Target, an ArsR family transcriptional regulator from Euryarchaeota: MYQRILKLLENEESPLSAETISEKTKESLMKTKSLLLRLQEEGKVESTKKDDIIVWQIKKKDDVEKKFEKMGR

Starting nanobody (VHH), numbered sequentially along the chain: QVQLQESGGGLVQPGGSLRLSCAASGFTSPPIIDYWVRQAPEKGLEWVSTIAGSRGSTYYKDSVKGRFTVSRDNAKNTLYLQMNSLKPEDAAQYYCAREVFYFFGGGTYYYRGQGTQVTVSS

The two are predicted to dock like this:
């Protein structure tokens, strides 16, 4: 189920929109968005805004360390 | 308004145990992901553990698996790290950290506490 989304995102060099993920995994857009939000809540993926579009990618531990290191406070 | 406050650090012998606490206040926005991170002298910040989502999925750095346990008590708004079989290399300033998401264009926000010191010496 969301293993297909994870495998797709692991193999992609750039973040993907929910629409693109929906097309490539052959799941409905509504189900794709629901699965992405669950994966985000589980700490598996993250979303960012790029050119007014929400895009998704695998969450990496190096990015987590960098974000909290910047806070330094 | 929002605040993370760590406690429970101290001095222990190798093989000893400590339980760290992180009191959270002022947060109103689910979903959340909580982390324990640490920093030893002359080193960068190191991820230790994650507890994520309403189901409380847990993840650990390989070097602490089987020795550390992260948990949450939602009624007390408190995050815990149970540290057993402590080693000299676990000595560090430990921080709890929190990631908060907003669905409708709000983005993601990150918070970190001030830390609590863990010292391991014979």
């Amino acid at each position: 189920m969301y293993q297909r989304i994870l495998k797709l995102l692991e193999n992609e060099e750039s973040p993907l929109s929910a629409e693109t993920i929906s097309e490539k995994t052959k799941e409905s857009l509504m189900k794709t968005k629901s699965l992405l939000l669950r994966l985000q809540e589980e700490g598996k993926v993250e979303s960012t805004k790029k050119d007014d579009i929400i895009v998704w990618q695998i969450k990496k531990k190096d990015d987590v360390e960098k974000k909290f290191e910047k806070m330094g406070r | 308004q929002v605040q993370l406050q760590e406690s429970g650090g101290g001095l222990v012998q190798p093989g000893g145990s400590l339980r760290l606490s992180c009191a959270a206040s002022g947060f109103t926005s689910p979903p959340i992901i909580d982390y324990w991170v640490r920093q030893a002298p002359e080193k960068g910040l190191e991820w230790v553990s994650t507890i994520a989502g309403s189901r409380g999925s847990t993840y650990y750095k390989d070097s602490v698996k089987g020795r550390f346990t992260v948990s949450r008590d939602n009624a007390k708004n408190t995050l815990y790290l149970q540290m057993n079989s402590l080693k000299p290399e676990d000595a560090a300033q430990y921080y709890c950290a929190r990631e908060v998401f907003y669905f409708f264009g709000g983005g993601t926000y990150y918070y970190r506490g001030q830390g609590t010191q863990v010292t391991v010496s014979s």

All structures and changes in binding described here were computed predictions, not measurements.

## Trial 1: Glu99

The first mutation changed glutamate 99 to tyrosine in the binder's CDR3, where the glutamate formed a salt bridge with target Lys59. The prediction was that binding would be severely compromised relative to the starting design, which remained the current lead. The variant could not be placed reliably on the target. A neutral ring cannot balance the lysine's charge, so loss of the ion pair was a plausible cause.

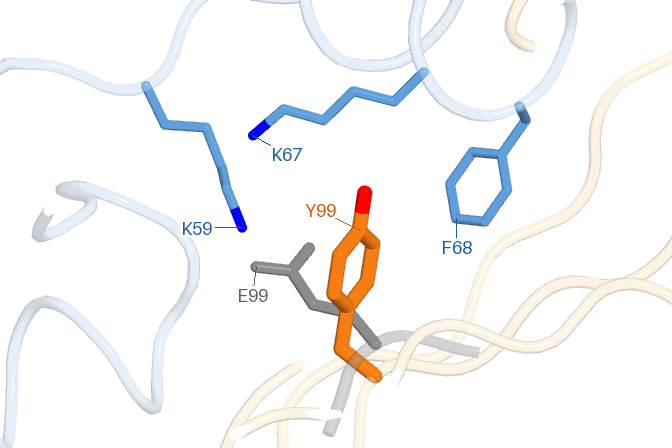
Glutamate 99 to tyrosine, overlaid on the earlier pose, with the old side chain gray, the new one orange and target Lys59, Lys67 and Phe68 blue. These views use one predicted model apiece and draw its polar contacts as dashes; the discussion ignores those that don't recur across predictions.

## Trial 2: Ile32 and Ser57

This trial combined isoleucine 32 to phenylalanine in CDR1 with serine 57 to asparagine in CDR2. Ile32 had no stable contact, while Ser57 hydrogen-bonded to target Glu42. Against the current lead, predicted binding was far better, and both mutations were carried forward.

Phe32 also lacked a stable contact, and Asn57 only grazed Glu42. Elsewhere, binder Val37 gained packing against target Phe68, and binder Trp47 against target Asp62 and Val64. Binder Tyr35 lost its contacts with target Lys59 and Phe68, and binder Leu45 its packing against target Glu69. The framework may have settled more favorably on the target helix, but neither mutation could be credited alone.

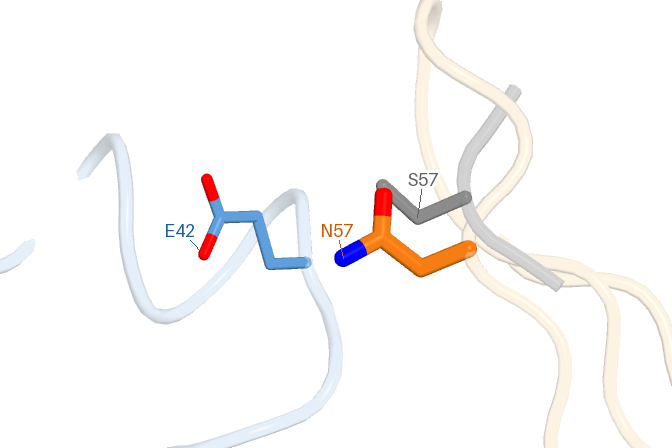
Serine 57 to asparagine, beside target Glu42.

## Trial 3: Ile33 and Gly106

Isoleucine 33 to phenylalanine in CDR1 was paired with glycine 106 to aspartate in CDR3. Ile33 lightly touched target Gln40, Glu41 and Gly43, and Gly106 brushed target Ser47 and Ile54. With both in place, the binder was predicted to fall far short of the current lead. No dependable complex emerged. Either larger side chain might have crowded the nearby target surface.

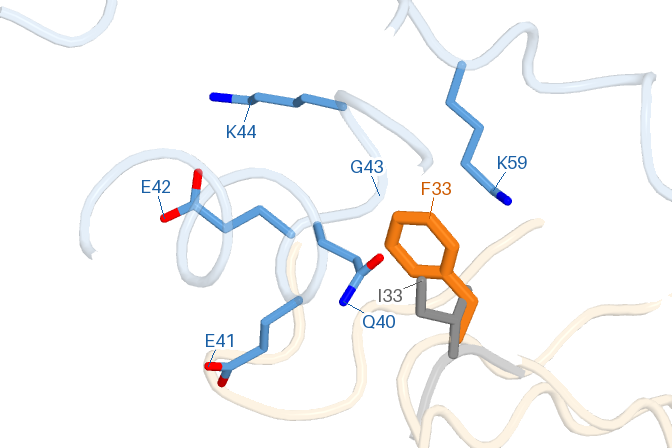
Isoleucine 33 to phenylalanine, overlaid on the earlier pose near target Gln40, Glu41 and Gly43.

## Trial 4: Tyr109

Tyrosine 109 to aspartate altered a CDR3 residue with no persistent target contact. The resulting binder was predicted to underperform the current lead. Asp109 did not engage the target either, but packing shifted: binder Trp47, Tyr59 and Tyr95 lost target Asp62, Lys61 and Phe68, respectively, while binder Leu45 and Ala97 gained target Glu69 and Phe68. The effect was probably indirect, perhaps through the shape of CDR3.

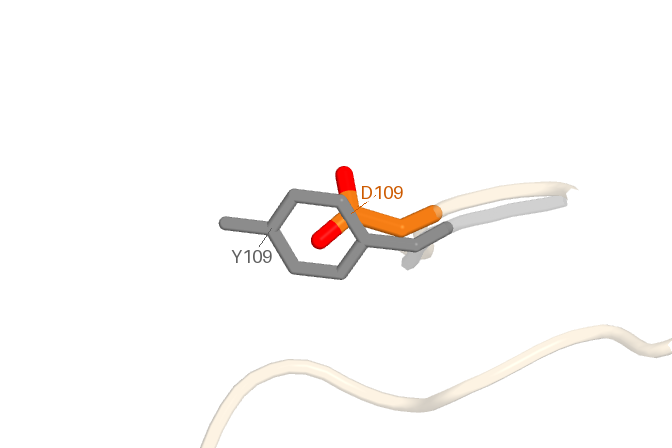
Tyrosine 109 to aspartate, with no target residue near enough to show.

## Trial 5: Tyr59

Tyrosine 59 to glutamine replaced a CDR2 residue that hydrogen-bonded to the backbone of target Glu42 and lay against target Lys61. Binding was expected to suffer greatly with this mutation, so the current lead stood. The model found no convincing bound arrangement. Glutamine can form hydrogen bonds, but probably lacked the reach and flat surface to serve both partners.

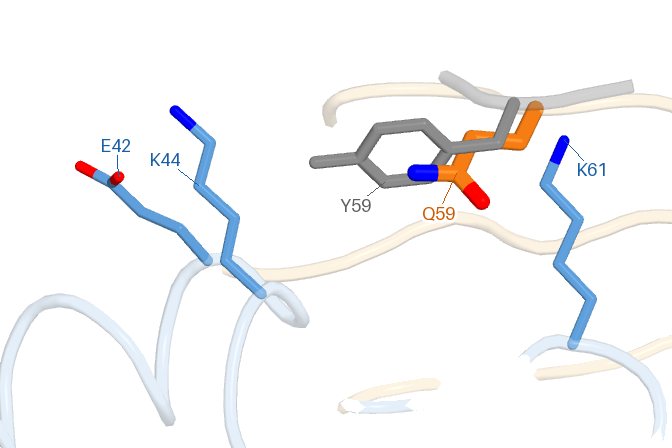
Tyrosine 59 to glutamine, with target Glu42, Lys44 and Lys61.

## Trial 6: Tyr59

Tyrosine 59 to glycine removed the same side chain from between target Glu42 and Lys61. Compared with the current lead, computed binding was far worse. Gly59 made no lasting contact, and binder Ser54 lost both hydrogen bonds to target Glu41, although some packing was gained around target Phe68 and Glu69. Together, the two replacements suggested that the tyrosine helped anchor CDR2.

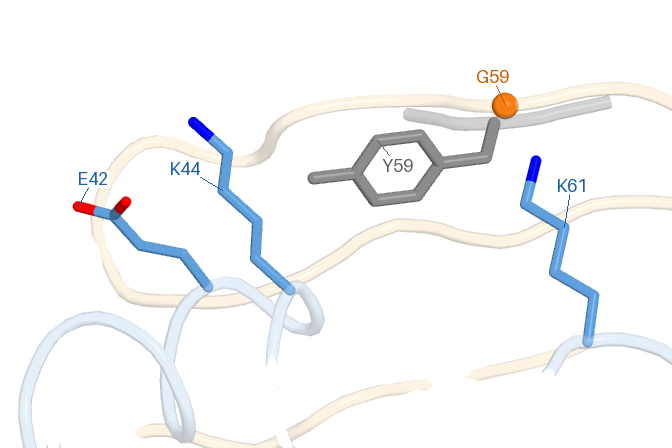
Tyrosine 59 to glycine, with target Glu42, Lys44 and Lys61.

## Trial 7: Gly53 and Gly105

Glycine 53 to histidine in CDR2 accompanied glycine 105 to tryptophan in CDR3. Gly53 shared a backbone hydrogen bond with target Glu41, and Gly105 just reached target Ile54. With these mutations, the modelled binder appeared much weaker than the current lead. Its position on the target was uncertain. Glycine permits backbone angles that other residues disfavor, so either ring could have distorted its loop.

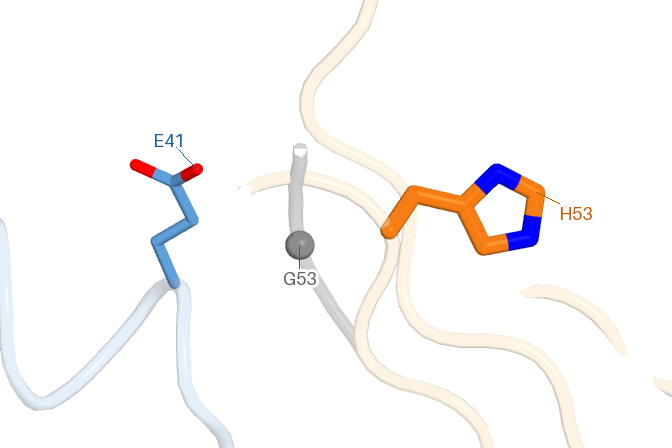
Glycine 53 to histidine, overlaid on the earlier pose beside target Glu41.

## Trial 8: Tyr110 and Tyr111

The mutations were tyrosine 110 to glutamine and tyrosine 111 to asparagine, both in CDR3. Tyr110 packed against target Val64, Lys67 and Met71, hydrogen-bonded to Lys59 and shared a backbone hydrogen bond with Gly72, on which binder Tyr111 rested. The double mutant was predicted to trail the current lead by a wide margin. No reliable complex was obtained. Two small amides probably could not replace the packing surface of the rings, though their separate effects were unresolved.

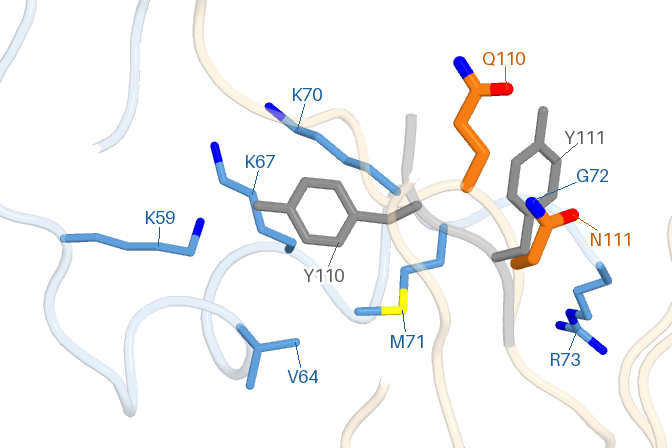
Tyrosine 110 to glutamine and tyrosine 111 to asparagine, overlaid on the earlier pose near target Lys59, Val64, Lys67, Met71 and Gly72.

## Trial 9: Gly105

Glycine 105 to aspartate changed only the CDR3 residue that skimmed target Ile54. The model indicated that binding would be heavily impaired relative to the current lead. It gave no trustworthy placement. So faint a contact did not explain the result, but both variants at this position were consistent with a loop that needed glycine's flexibility or small size.

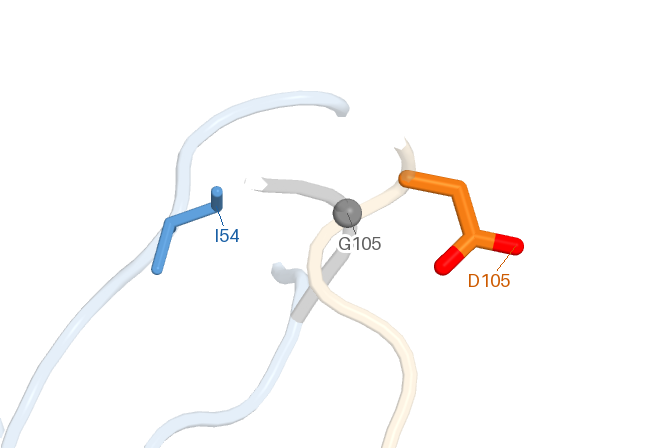
Glycine 105 to aspartate, beside target Ile54.

## Trial 10: Ile33

Isoleucine 33 to asparagine altered the CDR1 residue at the edge of target Gln40, Glu41 and Gly43. Set against the current lead, predicted binding was much poorer. The binding mode was unresolved. Asparagine is similar in size but polar, suggesting that the hydrophobic isoleucine supported the binder's loops despite touching the target so little.

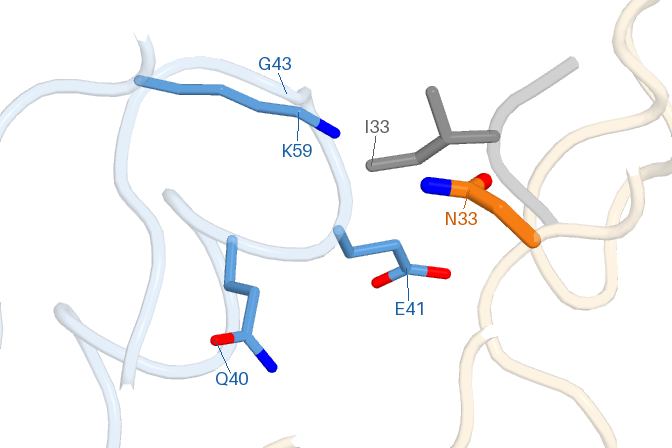
Isoleucine 33 to asparagine, with target Gln40, Glu41, Gly43 and Lys59.

## Trial 11: Glu99 and Tyr110

Glutamate 99 to arginine was combined with tyrosine 110 to leucine. Both original CDR3 residues engaged target Lys59, and Tyr110 also contacted target Val64, Lys67, Met71 and Gly72. With the pair in place, the binder was expected to bind far less well than the current lead. It adopted no dependable pose. Arginine may have repelled Lys59, and leucine offered neither ring nor hydroxyl, so either could have contributed.

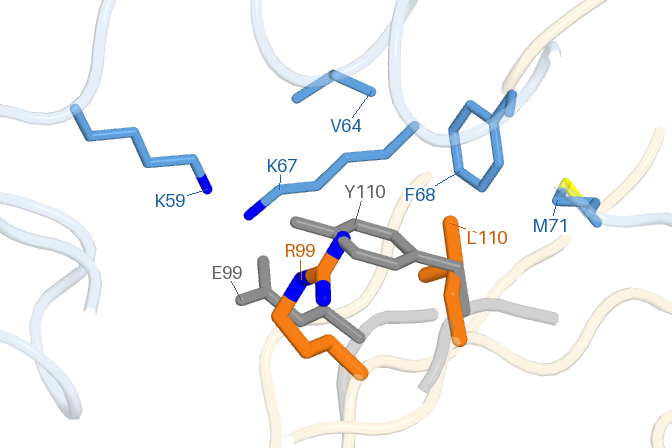
Glutamate 99 to arginine and tyrosine 110 to leucine, with target Lys59, Val64, Lys67, Phe68 and Met71.

## Trial 12: Tyr110

Tyrosine 110 to aspartate changed, on its own, the residue lying across target Val64, Lys67 and Met71. This binder greatly underperformed the current lead in the prediction. Its contacts could not be assigned with confidence. Despite the nearby target lysines, a short acid apparently could not substitute for a ring covering nonpolar surface.

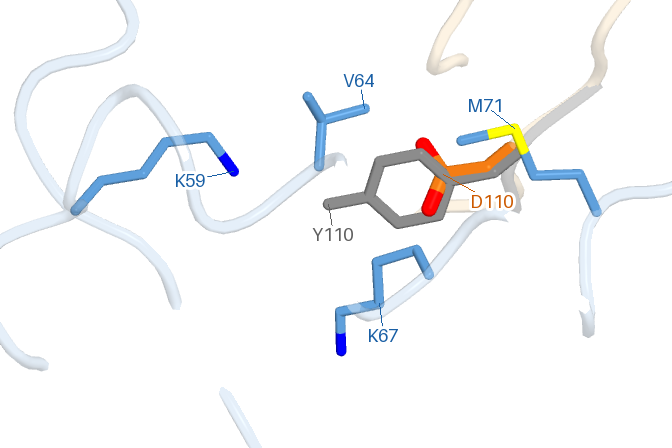
Tyrosine 110 to aspartate, overlaid on the earlier pose near target Lys59, Val64, Lys67 and Met71.

## Trial 13: Thr108

Threonine 108 to serine removed a methyl group from a CDR3 residue with no stable target contact. The prediction was that binding would be greatly improved, and the variant became the current lead.

Ser108 itself made no stable contact, but binder Gly106 and Gly107 gained backbone-to-backbone hydrogen bonds with target Lys49 and Ser47, respectively. Both partners lay in a strand. Removing threonine's branch may have freed the loop to align with that strand's edge.

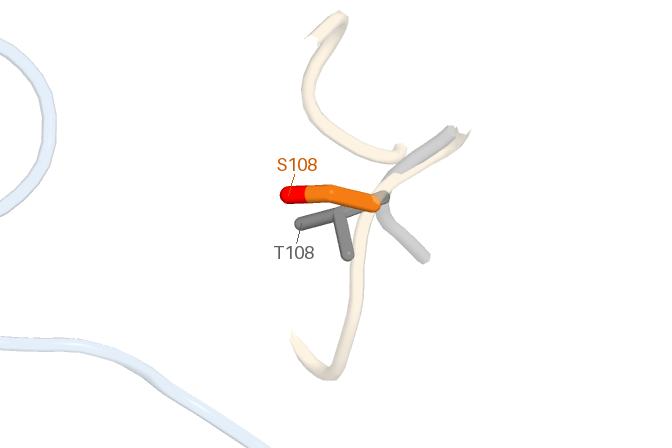
Threonine 108 to serine, with no target residue near enough to show.

## Trial 14: Gly53

Glycine 53 to arginine added a positive side chain where the CDR2 backbone bonded to that of target Glu41. Relative to the current lead, now carrying Ser108, computed binding was far worse. Arg53 packed against Glu41 and formed a salt bridge with it, but the backbone bond disappeared, as did both bonds from binder Ser54. The ion pair apparently could not make up for the lost close fit.

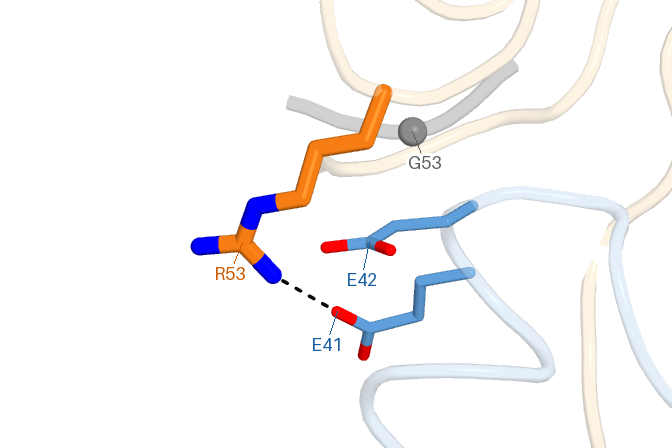
Glycine 53 to arginine, with target Glu41 and Glu42.

## Trial 15: Ala97

Alanine 97 to tryptophan enlarged a residue at the base of CDR3 that touched target Met71. With tryptophan there, the modelled binder appeared to lag far behind the current lead. Trp97 reached both target Phe68 and Met71, but binder Leu45 and Trp47 lost packing against target Glu65 and Asp62, and binder Ser54 lost its backbone bond to target Glu41. The bulky ring may have wedged the surfaces apart.

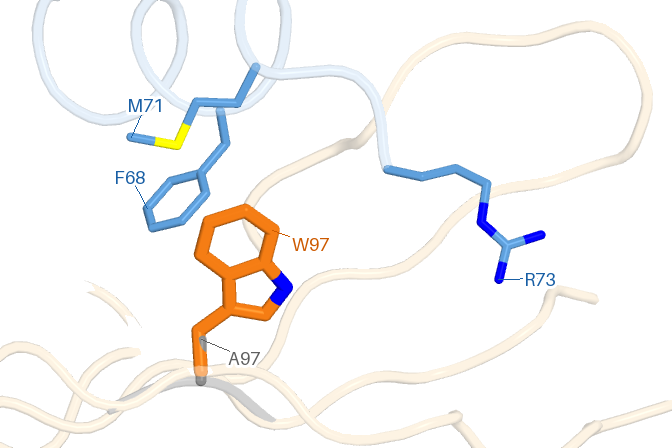
Alanine 97 to tryptophan, with the earlier binder overlaid on the new pose near target Phe68, Met71 and Arg73.

## Trial 16: Gly53 and Tyr110

Glycine 53 to lysine was paired with tyrosine 110 to valine. Gly53 bonded to the backbone of target Glu41, while Tyr110 contacted target Val64, Lys67, Met71 and Gly72. The binder with both was predicted to be much weaker than the current lead. Lys53 only grazed Glu41, and Val110 retained just Lys67. A new salt bridge from binder Glu99 to target Lys67 apparently did not offset the erosion of both patches.

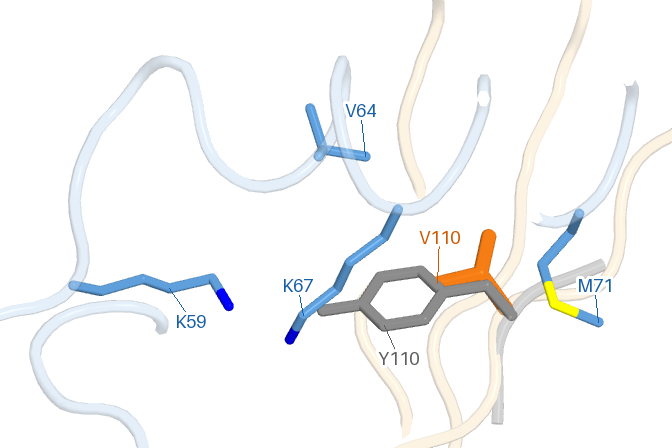
Tyrosine 110 to valine, with target Lys59, Val64, Lys67 and Met71.

## Trial 17: Asn57

Asparagine 57 to glutamine lengthened a CDR2 side chain that now rested against target Glu42. Binding was expected to be essentially unchanged, and the current lead kept Asn57. Gln57 made only glancing contact with Glu42, suggesting that close packing here contributed little.

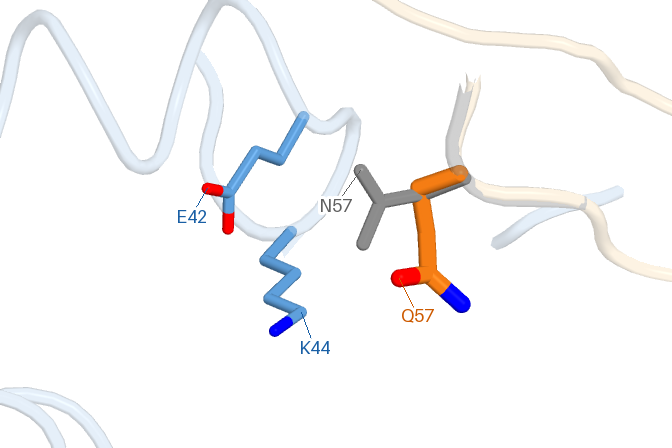
Asparagine 57 to glutamine, with target Glu42 and Lys44.

## Trial 18: Asn57 and Tyr110

Asparagine 57 to serine restored the starting residue beside target Glu42, while tyrosine 110 to alanine removed the ring covering target Val64, Lys67 and Met71. Against the current lead, predicted binding fell sharply. Ser57 regained its hydrogen bond to Glu42, but Ala110 touched only Met71, and binder Phe101 and Gly106 lost their contacts with target Glu41 and Lys49. Loss of the ring fitted the earlier results, although the reversion could also have contributed.

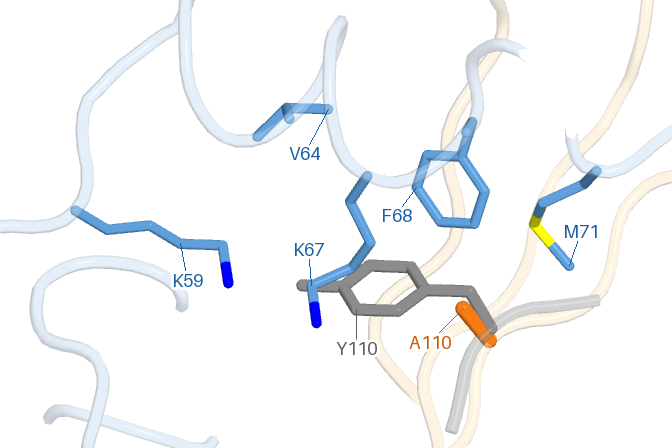
Tyrosine 110 to alanine, with target Lys59, Val64, Lys67, Phe68 and Met71.

## Trial 19: Pro31 and Ser54

Proline 31 to tyrosine in CDR1 accompanied serine 54 to tyrosine in CDR2. Pro31 packed against target Glu41, to which Ser54 hydrogen-bonded through both backbone and side chain. With both tyrosines in place, the binder was predicted to fall well below the current lead, by a large margin. Tyr31 preserved the packing, but Tyr54 had no stable contact, and binder Asn57, Tyr59 and Gly106 lost contacts with target Glu42, Lys61 and Lys49. A poor fit at position 54 was plausible but was not tested alone.

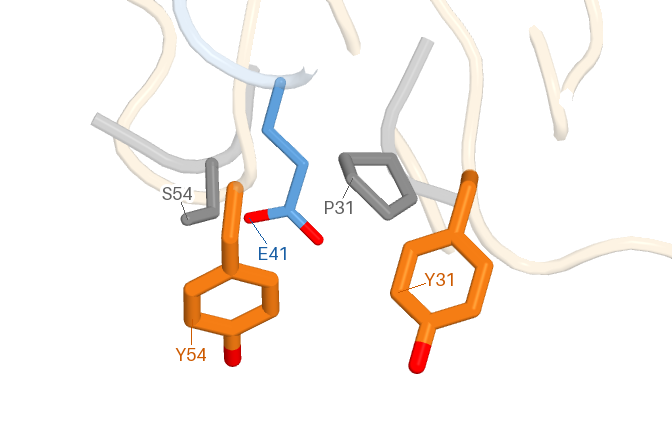
Proline 31 to tyrosine and serine 54 to tyrosine, beside target Glu41.

## Final design

The best design came from trial 13 and carried isoleucine 32 to phenylalanine, serine 57 to asparagine and threonine 108 to serine. It was predicted to bind far better than the starting nanobody, with a confidently modelled interface.

Final sequence: QVQLQESGGGLVQPGGSLRLSCAASGFTSPPFIDYWVRQAPEKGLEWVSTIAGSRGNTYYKDSVKGRFTVSRDNAKNTLYLQMNSLKPEDAAQYYCAREVFYFFGGGSYYYRGQGTQVTVSS

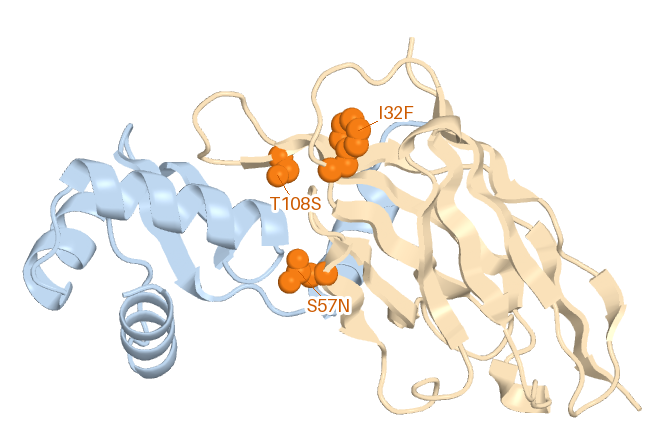
The final complex, with the target pale blue, the binder pale orange and side chains that differ from the start as orange spheres.

## What the predictions favored

At target Glu41 and Glu42, the predictions favored a close-fitting CDR2, with glycine at 53, a small hydrogen-bonding serine at 54 and tyrosine at 59. Position 57 accepted either amide. Along the target helix bearing Val64, Lys67 and Phe68, and on to Met71, they favored tyrosine at binder position 110 and a small residue at 97. Framework Val37, Leu45, Trp47, Tyr95 and Arg112 added packing there but were never varied. Target Lys59 was best paired with an acid at binder position 99.

For the target strand at Ser47 and Lys49, the preferred CDR3 had glycines at 105 to 107 followed by serine, allowing backbone hydrogen bonds. Binder Ile33 and Tyr109 were best retained despite little direct contact. The predictions disfavored adding bulk or charge at the tested glycines, removing the interface tyrosines, and gaining a side-chain contact at the expense of existing backbone hydrogen bonds.